# Minibinder designs against an HTH marR-type domain-containing protein

The target is an HTH marR-type domain-containing protein.

Target sequence: MTAEQQHPRRLDDTEMETWLPVIRFVQLLPQVLDRTLKEEVGLNHARYAILVTLAGQGESAVTMTELARIAGLSRSRLSHALDSLEERGWVTRTSCGSDKRTLSAALTPAGREMLRTAAPVHVEQVRELVLDPLTAQEREQLGAILGKLLPGVTAAL

Starting binder sequence: SLEALKRAQFVVSVWTDSVRTLEFLVDDEGEPVSEEMKGALRRVMKELFRMMMALGEMIDEEERRQ

Modelled complex:
């Protein structure tokens, strides 16, 4: 008796109608979030990433190497963006007294205030694009559906 | 390709911005997100950071080959 051959089963139309919107949503949402940040706040991604990353570090200064790593920027893009932010008084760079060759960056009070103005734009977008179109029940269902799916995705990593 | 790697890193970085923004904001009474929610945000950030570091290493390696 030979082994039974199996043919790959394509997604049917109903399955495709579910799957394709997921693909489109995942691909399009980050682009809209970034575009709105540029248009409504006037900050490019590198500058915003530096500000919000430093805010997450509290009042502590962060070395250039650590900041580049945490913010996901090349050293070149980091240096260029920091020049602009420092010129505007939103960030300071200092040599650490205990390590004269290490520069560290910290968020100034003005930089924290600028971020306070910009950060609500992101939340408003999340509300407008994702939450407000849904009823309270639909929001709960979305959370539950993703909670059901994520463990399998996480385990496969 | 180098362009594809950089595009992937950009998308991941938009999500890191979102996570950090959500942790930054406070409610009308000045209260930050709950400790449980901070834990959830930190778990997401850990996943994103791992991806950012891996992509950064791939980009660095690809640039050295040019």
């Amino acid at each position: 008796m030979t082994a039974e051959q199996q043919h790959p089963r394509r997604l049917d139309d109903t399955e495709m109608e579910t799957w394709l919107p997921v693909i489109r949503f995942v691909q399009l949402l980050p682009q809209v979030l970034d575009r709105t940040l540029k248009e409504e706040v006037g900050l490019n991604h590198a500058r915003y990433a530096i500000l919000v990353t430093l805010a997450g570090q509290g009042e502590s200064a962060v070395t250039m190497t650590e900041l580049a790593r945490i913010a996901g920027l090349s050293r070149s893009r980091l240096s260029h963006a920091l020049d602009s932010l420092e010129e505007r008084g939103w960030v300071t760079r200092t040599s650490c007294g205990s390590d004269k060759r290490t520069l560290s960056a910290a968020l100034t009070p003005a930089g924290r205030e600028m971020l306070r103005t910009a950060a609500p734009v992101h939340v408003e977008q999340v509300r407008e694009l994702v939450l407000d179109p849904l009823t309270a029940q639909e929001r709960e269902q979305l959370g539950a559906i993703l909670g059901k799916l994520l463990p399998g995705v996480t385990a496969a990593l | 390709s180098l362009e594809a790697l950089k595009r992937a890193q950009f998308v991941v970085s938009v999500w890191t911005d979102s996570v950090r923004t959500l942790e930054f904001l406070v409610d009308d009474e000045g209260e930050p997100v709950s400790e449980e929610m901070k834990g959830a945000l930190r778990r997401v950030m850990k996943e994103l950071f791992r991806m950012m570091m891996a992509l950064g290493e791939m980009i660095d390696e690809e640039e050295r080959r040019q």

All structures and outcomes here are computed predictions, and none has been tested experimentally.

## 1. T21Y

What happens when T21, in the binder's first helix, becomes tyrosine?

Prediction: The design is strongly disfavored by the calculation, and the starting sequence remains the current lead. T21 hydrogen-bonds to target Y48 and fits against target A119 and H122. With tyrosine, the binder cannot be placed reliably, which suggests that the ring is too large for this site.

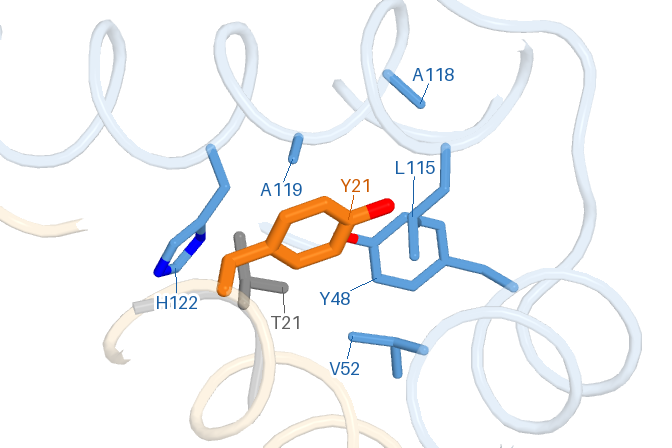
T21Y laid onto the earlier pose, with the old side chain gray, the new one orange, and target residues including Y48, A119 and H122 blue. In every panel, a dashed line is a polar contact in that particular model; the text follows the consensus of the predictions, so the two can differ.

## 2. T16Y

How does tyrosine fare in place of T16, on the same helix?

Prediction: It comes out ahead, and T16Y is carried forward in the current lead. Threonine has no lasting target contact here, whereas tyrosine reaches target I70. Binder F49 and M53 also gain contact with target E66, and binder M52 with I70, while binder R20 loses target T53. The ring may help both helices settle around I70.

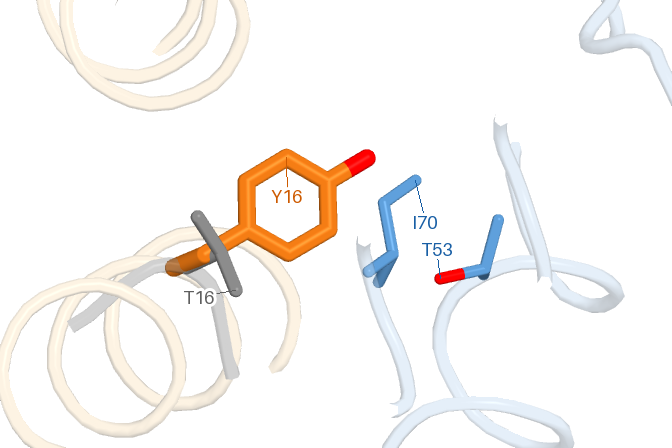
T16Y with target T53 and I70.

## 3. R20E

What does the charge reversal R20E do in the first helix?

Prediction: This design falls far behind the current lead. Arginine rests against target V52, but the glutamate variant has no dependable modelled placement. Either the shorter side chain or its negative charge could be responsible.

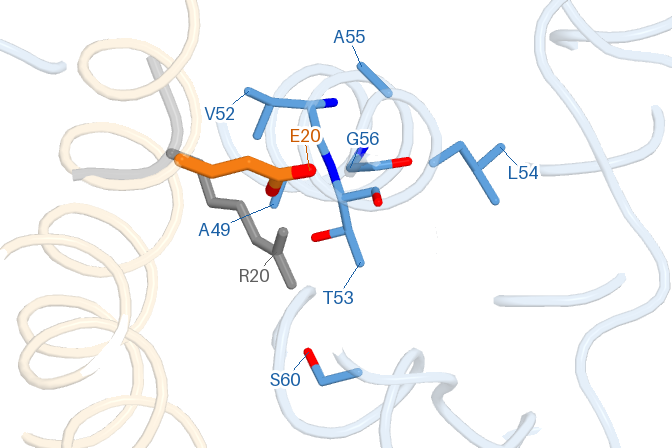
R20E laid onto the earlier pose, near target V52, T53, G56 and S60.

## 4. M53E

How does M53E, in the binder's second helix, compare?

Prediction: The calculation disfavors it. Methionine lies against target E66 and R69, while glutamate only grazes R69. Binder E57 loses its salt bridge to R69, although binder V14 and D17 gain packing against target H45. A carboxylate may be poorly suited to a spot that borders acidic E66 as well as basic R69.

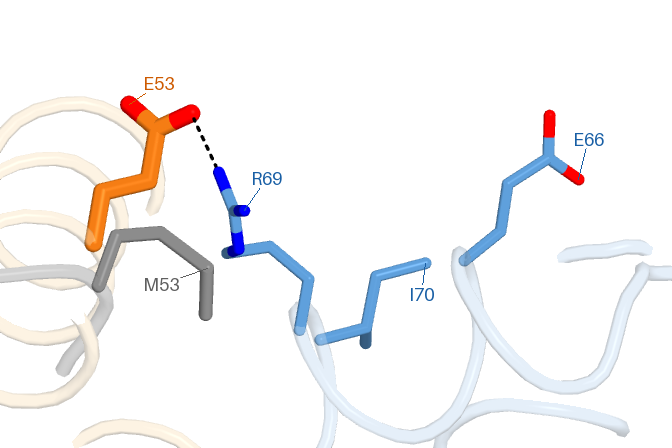
M53E with target E66, R69 and I70.

## 5. G56Y

What follows from G56Y, farther along the second helix?

Prediction: The design comes out far behind. Glycine, which has no side chain, makes only slight contact with target R69. Tyrosine leaves the binder's position uncertain, plausibly because there is little room for a ring where this helix passes the target.

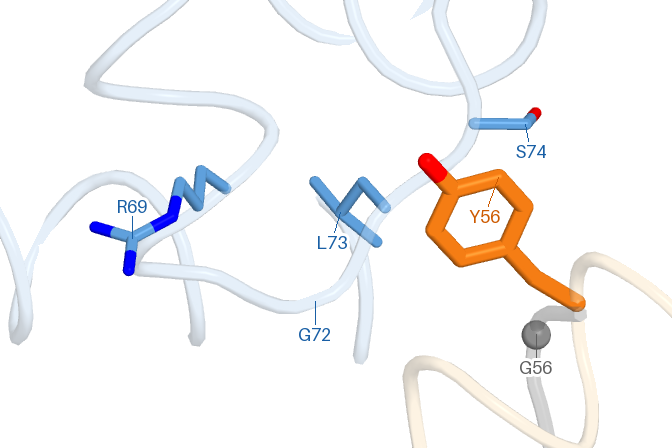
G56Y with target R69, G72, L73 and S74.

## 6. D17T

What is the effect of D17T, midway along the first helix?

Prediction: It is strongly favored, and the current lead now carries T16Y and D17T. Aspartate hydrogen-bonds to target H45 and contacts target Y48 and A49. Threonine gives up that bond but nestles against all of these and target V52, while binder V14 gains contact with H45. This largely nonpolar site probably suits a small neutral residue better than a charge, which is costly to remove from water.

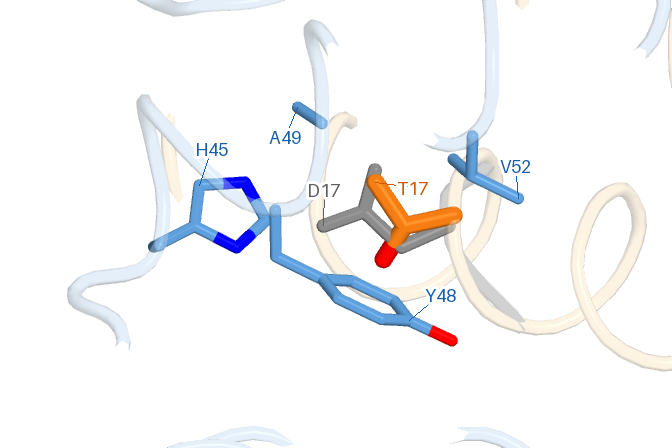
D17T with target H45, Y48, A49 and V52.

## 7. R20D

How does the first helix respond to R20D?

Prediction: The mutation is heavily disfavored. Arginine contacts target V52, whereas aspartate yields no trustworthy arrangement of the complex. Both acidic replacements thus fare badly, suggesting a need for positive charge, a long side chain, or both.

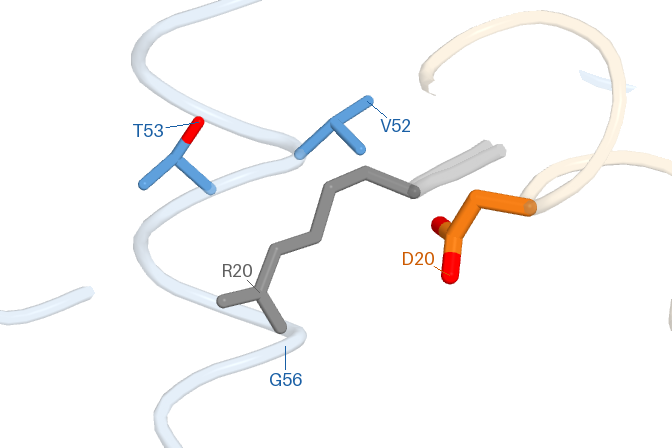
R20D with target V52, T53 and G56.

## 8. G56K

What if G56 in the second helix becomes lysine?

Prediction: G56K lands far behind the current lead. Lysine makes fuller contact with target R69 than glycine does, but the salt bridge between binder D60 and R69 disappears. Repulsion between the positive charges may contribute, though crowding would account for both lysine and tyrosine.

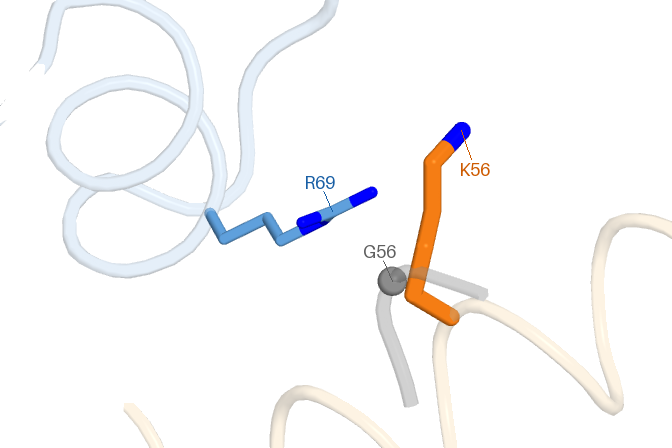
G56K with target R69.

## 9. V14L

Where does V14L, a modest enlargement in the first helix, rank?

Prediction: It comes out about level, so V14 stays. Valine touches target P30, L33 and H45, and leucine keeps P30 and H45 while trading L33 for target D34. This patch seems to accept either aliphatic side chain.

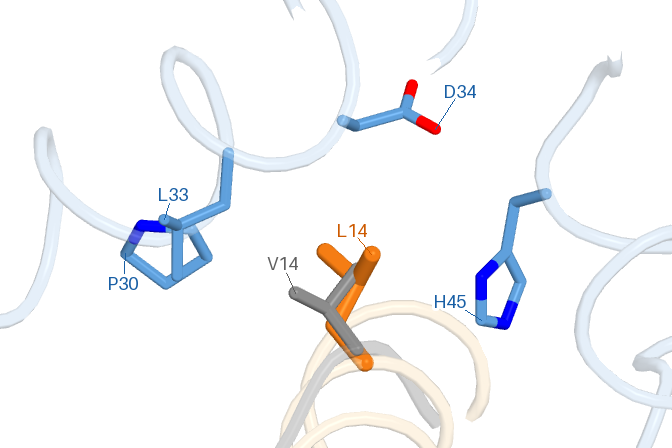
V14L with target P30, L33, D34 and H45.

## 10. T21V

What comes of T21V, which swaps a hydroxyl for a methyl group in the first helix?

Prediction: The design is disfavored. Valine keeps target A119 and picks up target V52, but loses the hydrogen bond to target Y48 and the contact with target H122. Binder F24 also parts from target R112 and R116, and binder L25 from target P120. Since valine is close to threonine in shape, the hydroxyl probably matters, and the tyrosine result suggests that it belongs on a small side chain.

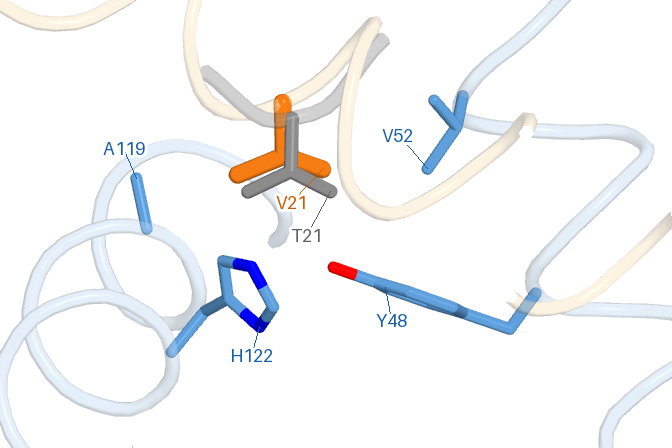
T21V with target Y48, V52, A119 and H122.

## 11. F10G

What happens when F10G removes an aromatic ring from the first helix?

Prediction: The ranking hardly moves, and the current lead keeps F10. Its contacts with target D34 and H45 vanish with glycine, while salt bridges appear from binder D28 to target R112 and from binder E29 to target R116. These may offset the loss, or the ring may simply contribute little.

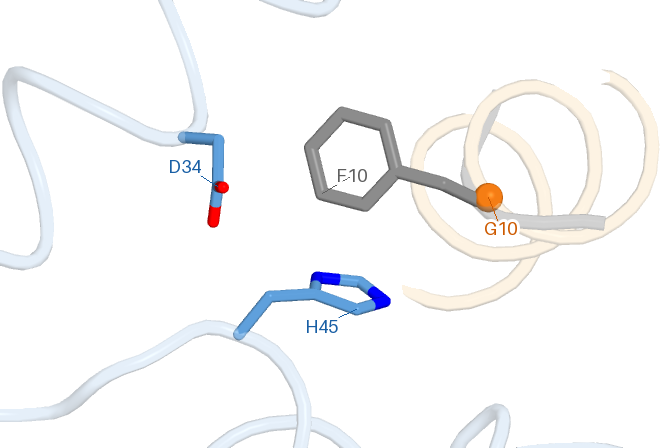
F10G with target D34 and H45.

## 12. M45R

How does M45R, in the second helix, fare?

Prediction: The calculation favors it, and M45R joins T16Y and D17T in the current lead. Methionine has no consistent target contact, and arginine just brushes S60 in a target loop. Elsewhere, binder D28 gains a salt bridge to target R116, while binder L25 loses target P120 and V123. Positive charge might suit the neighborhood of target E59, but the contacts do not clearly explain the gain.

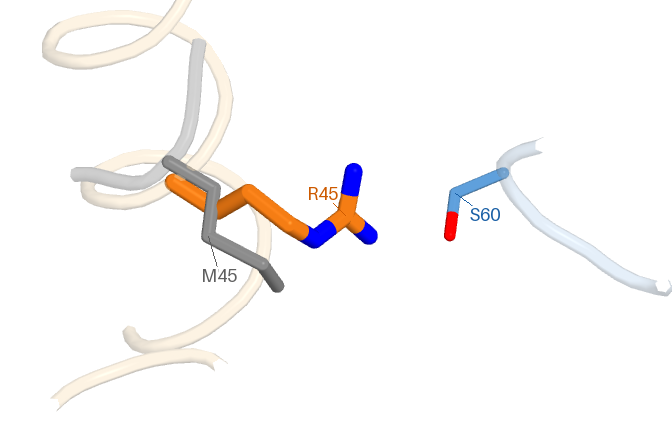
M45R with target S60.

## 13. V11M

What does the longer side chain of V11M do in the first helix?

Prediction: It is neither favored nor disfavored, and V11 stays. Valine only skims target P30, while methionine lies against both P30 and target V26. Extra nonpolar contact here brings no evident advantage, perhaps because holding a flexible methionine in place has its own cost.

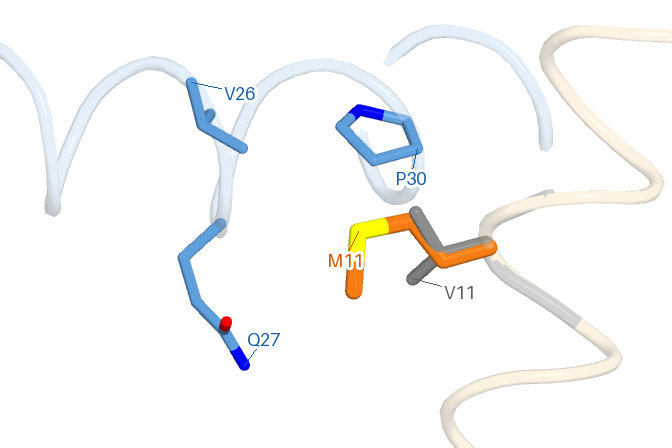
V11M with target V26, Q27 and P30.

## 14. E29D

How does E29D, at the end of the first helix, compare?

Prediction: The design roughly ties with the current lead and is not carried forward. Glutamate forms a salt bridge with target R116, whereas the shorter aspartate makes no stable target contact. That bridge appears dispensable, possibly because binder D28 also pairs with R116.

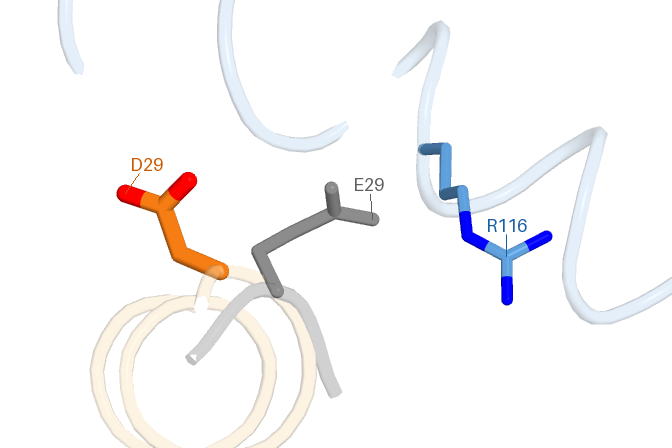
E29D with target R116.

## 15. R7T

What is the effect of R7T, early in the first helix?

Prediction: The result is essentially unchanged, so R7 remains. Neither arginine nor threonine holds a contact with the target, which fits a position with little role in the interface.

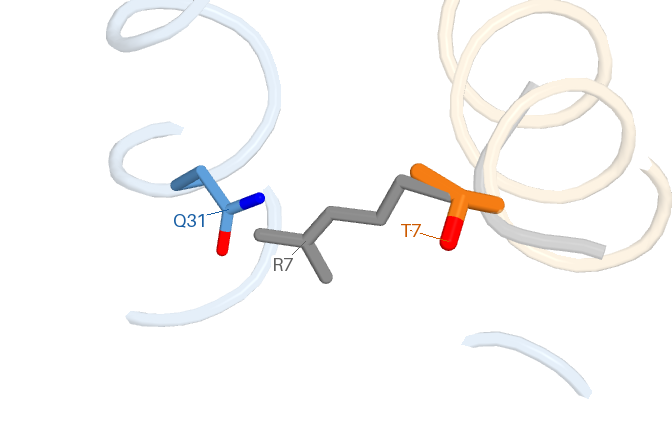
R7T with target Q31.

## 16. R20K

What if R20 in the first helix becomes lysine?

Prediction: R20K comes out about even, and arginine is retained. In the current lead, R20 touches target V52 and hydrogen-bonds to the backbone and side chain of target S60. Lysine keeps only the V52 contact. Taken with R20E and R20D, this suggests that a long, positive side chain matters more than those hydrogen bonds.

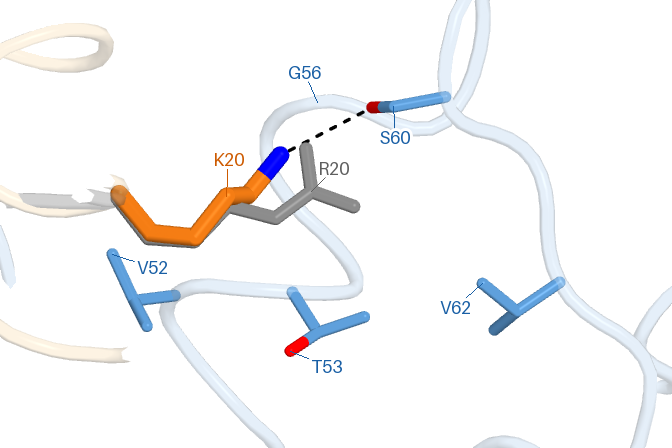
R20K with target V52, T53, G56, S60 and V62.

## 17. W15A

How does the design rank when W15 in the first helix becomes alanine?

Prediction: The calculation shows no clear preference, and W15 stays. Tryptophan leans on target L29 and P30, and alanine maintains neither contact. As with F10G, a large residue can touch the target without being essential to the modelled interface.

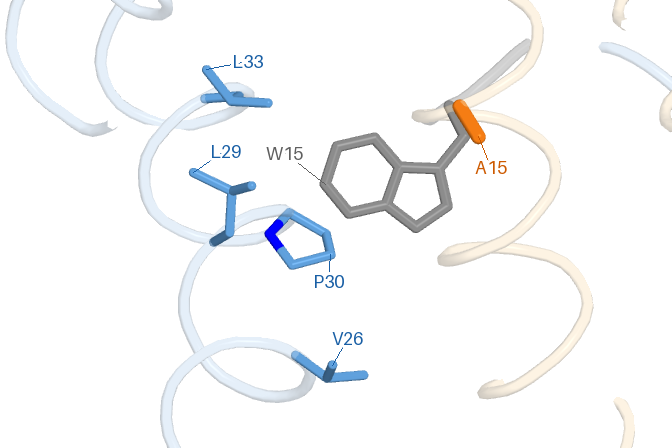
W15A with target V26, L29, P30 and L33.

## 18. M52P

What does M52P do within the second helix?

Prediction: It comes out behind the current lead. Methionine sits against target I70, while proline makes only glancing contact with target R69 and I70. Proline also lacks the backbone NH needed for helical hydrogen bonding, so strain in the helix may add to the lost packing.

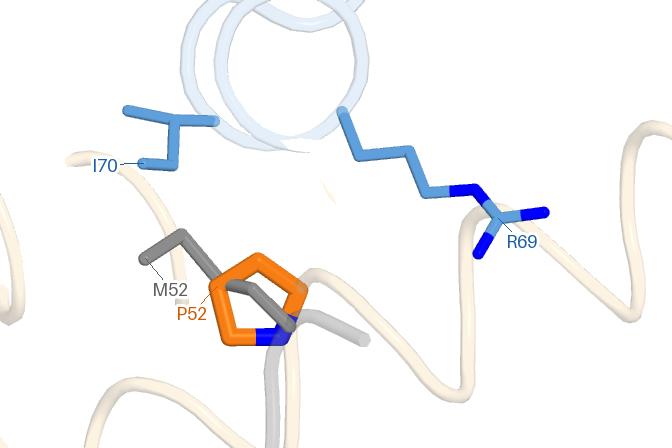
M52P with target R69 and I70.

## Which design ranks highest?

The design carrying T16Y, D17T and M45R is the overall best. It comes out far ahead of the start in the prediction, with a confidently modelled interface.

Final binder sequence: SLEALKRAQFVVSVWYTSVRTLEFLVDDEGEPVSEEMKGALRRVRKELFRMMMALGEMIDEEERRQ

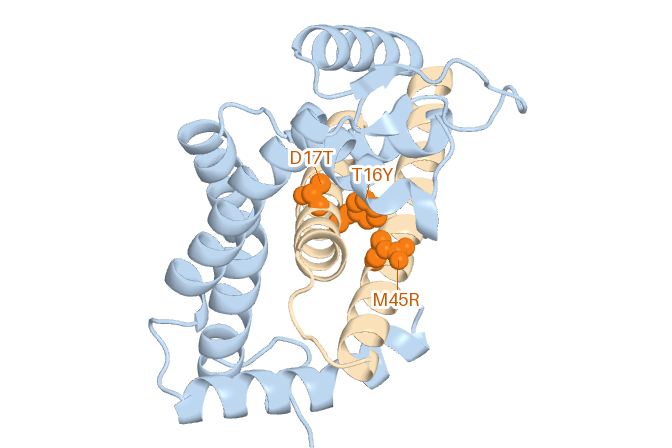
The whole final complex, with the target pale blue, the binder pale orange, and the side chains changed by T16Y, D17T and M45R as orange spheres.

## What does this target want from a binder?

The predictions favor small, neutral side chains at the center of the binder's first helix. Threonine at 17 fits among target H45, Y48, A49 and V52, and threonine at 21 offers a hydroxyl to Y48. Beside them, the calculation prefers tyrosine at 16 against target I70 and a long, positive residue at 20, either arginine or lysine, against V52.

On the second helix, the predictions favor methionine at 52 and 53 against target E66, R69 and I70, and glycine at 56, which appears to leave room for binder E57 and D60 to pair with R69. Arginine is favored at 45, for less certain reasons. Binder positions 7, 10, 11, 14, 15 and 29 each tolerate the single mutation tried there.

The changes to avoid, according to the predictions, are acidic residues at 17, 20 or 53, tyrosine or valine at 21, large side chains at 56, and proline at 52.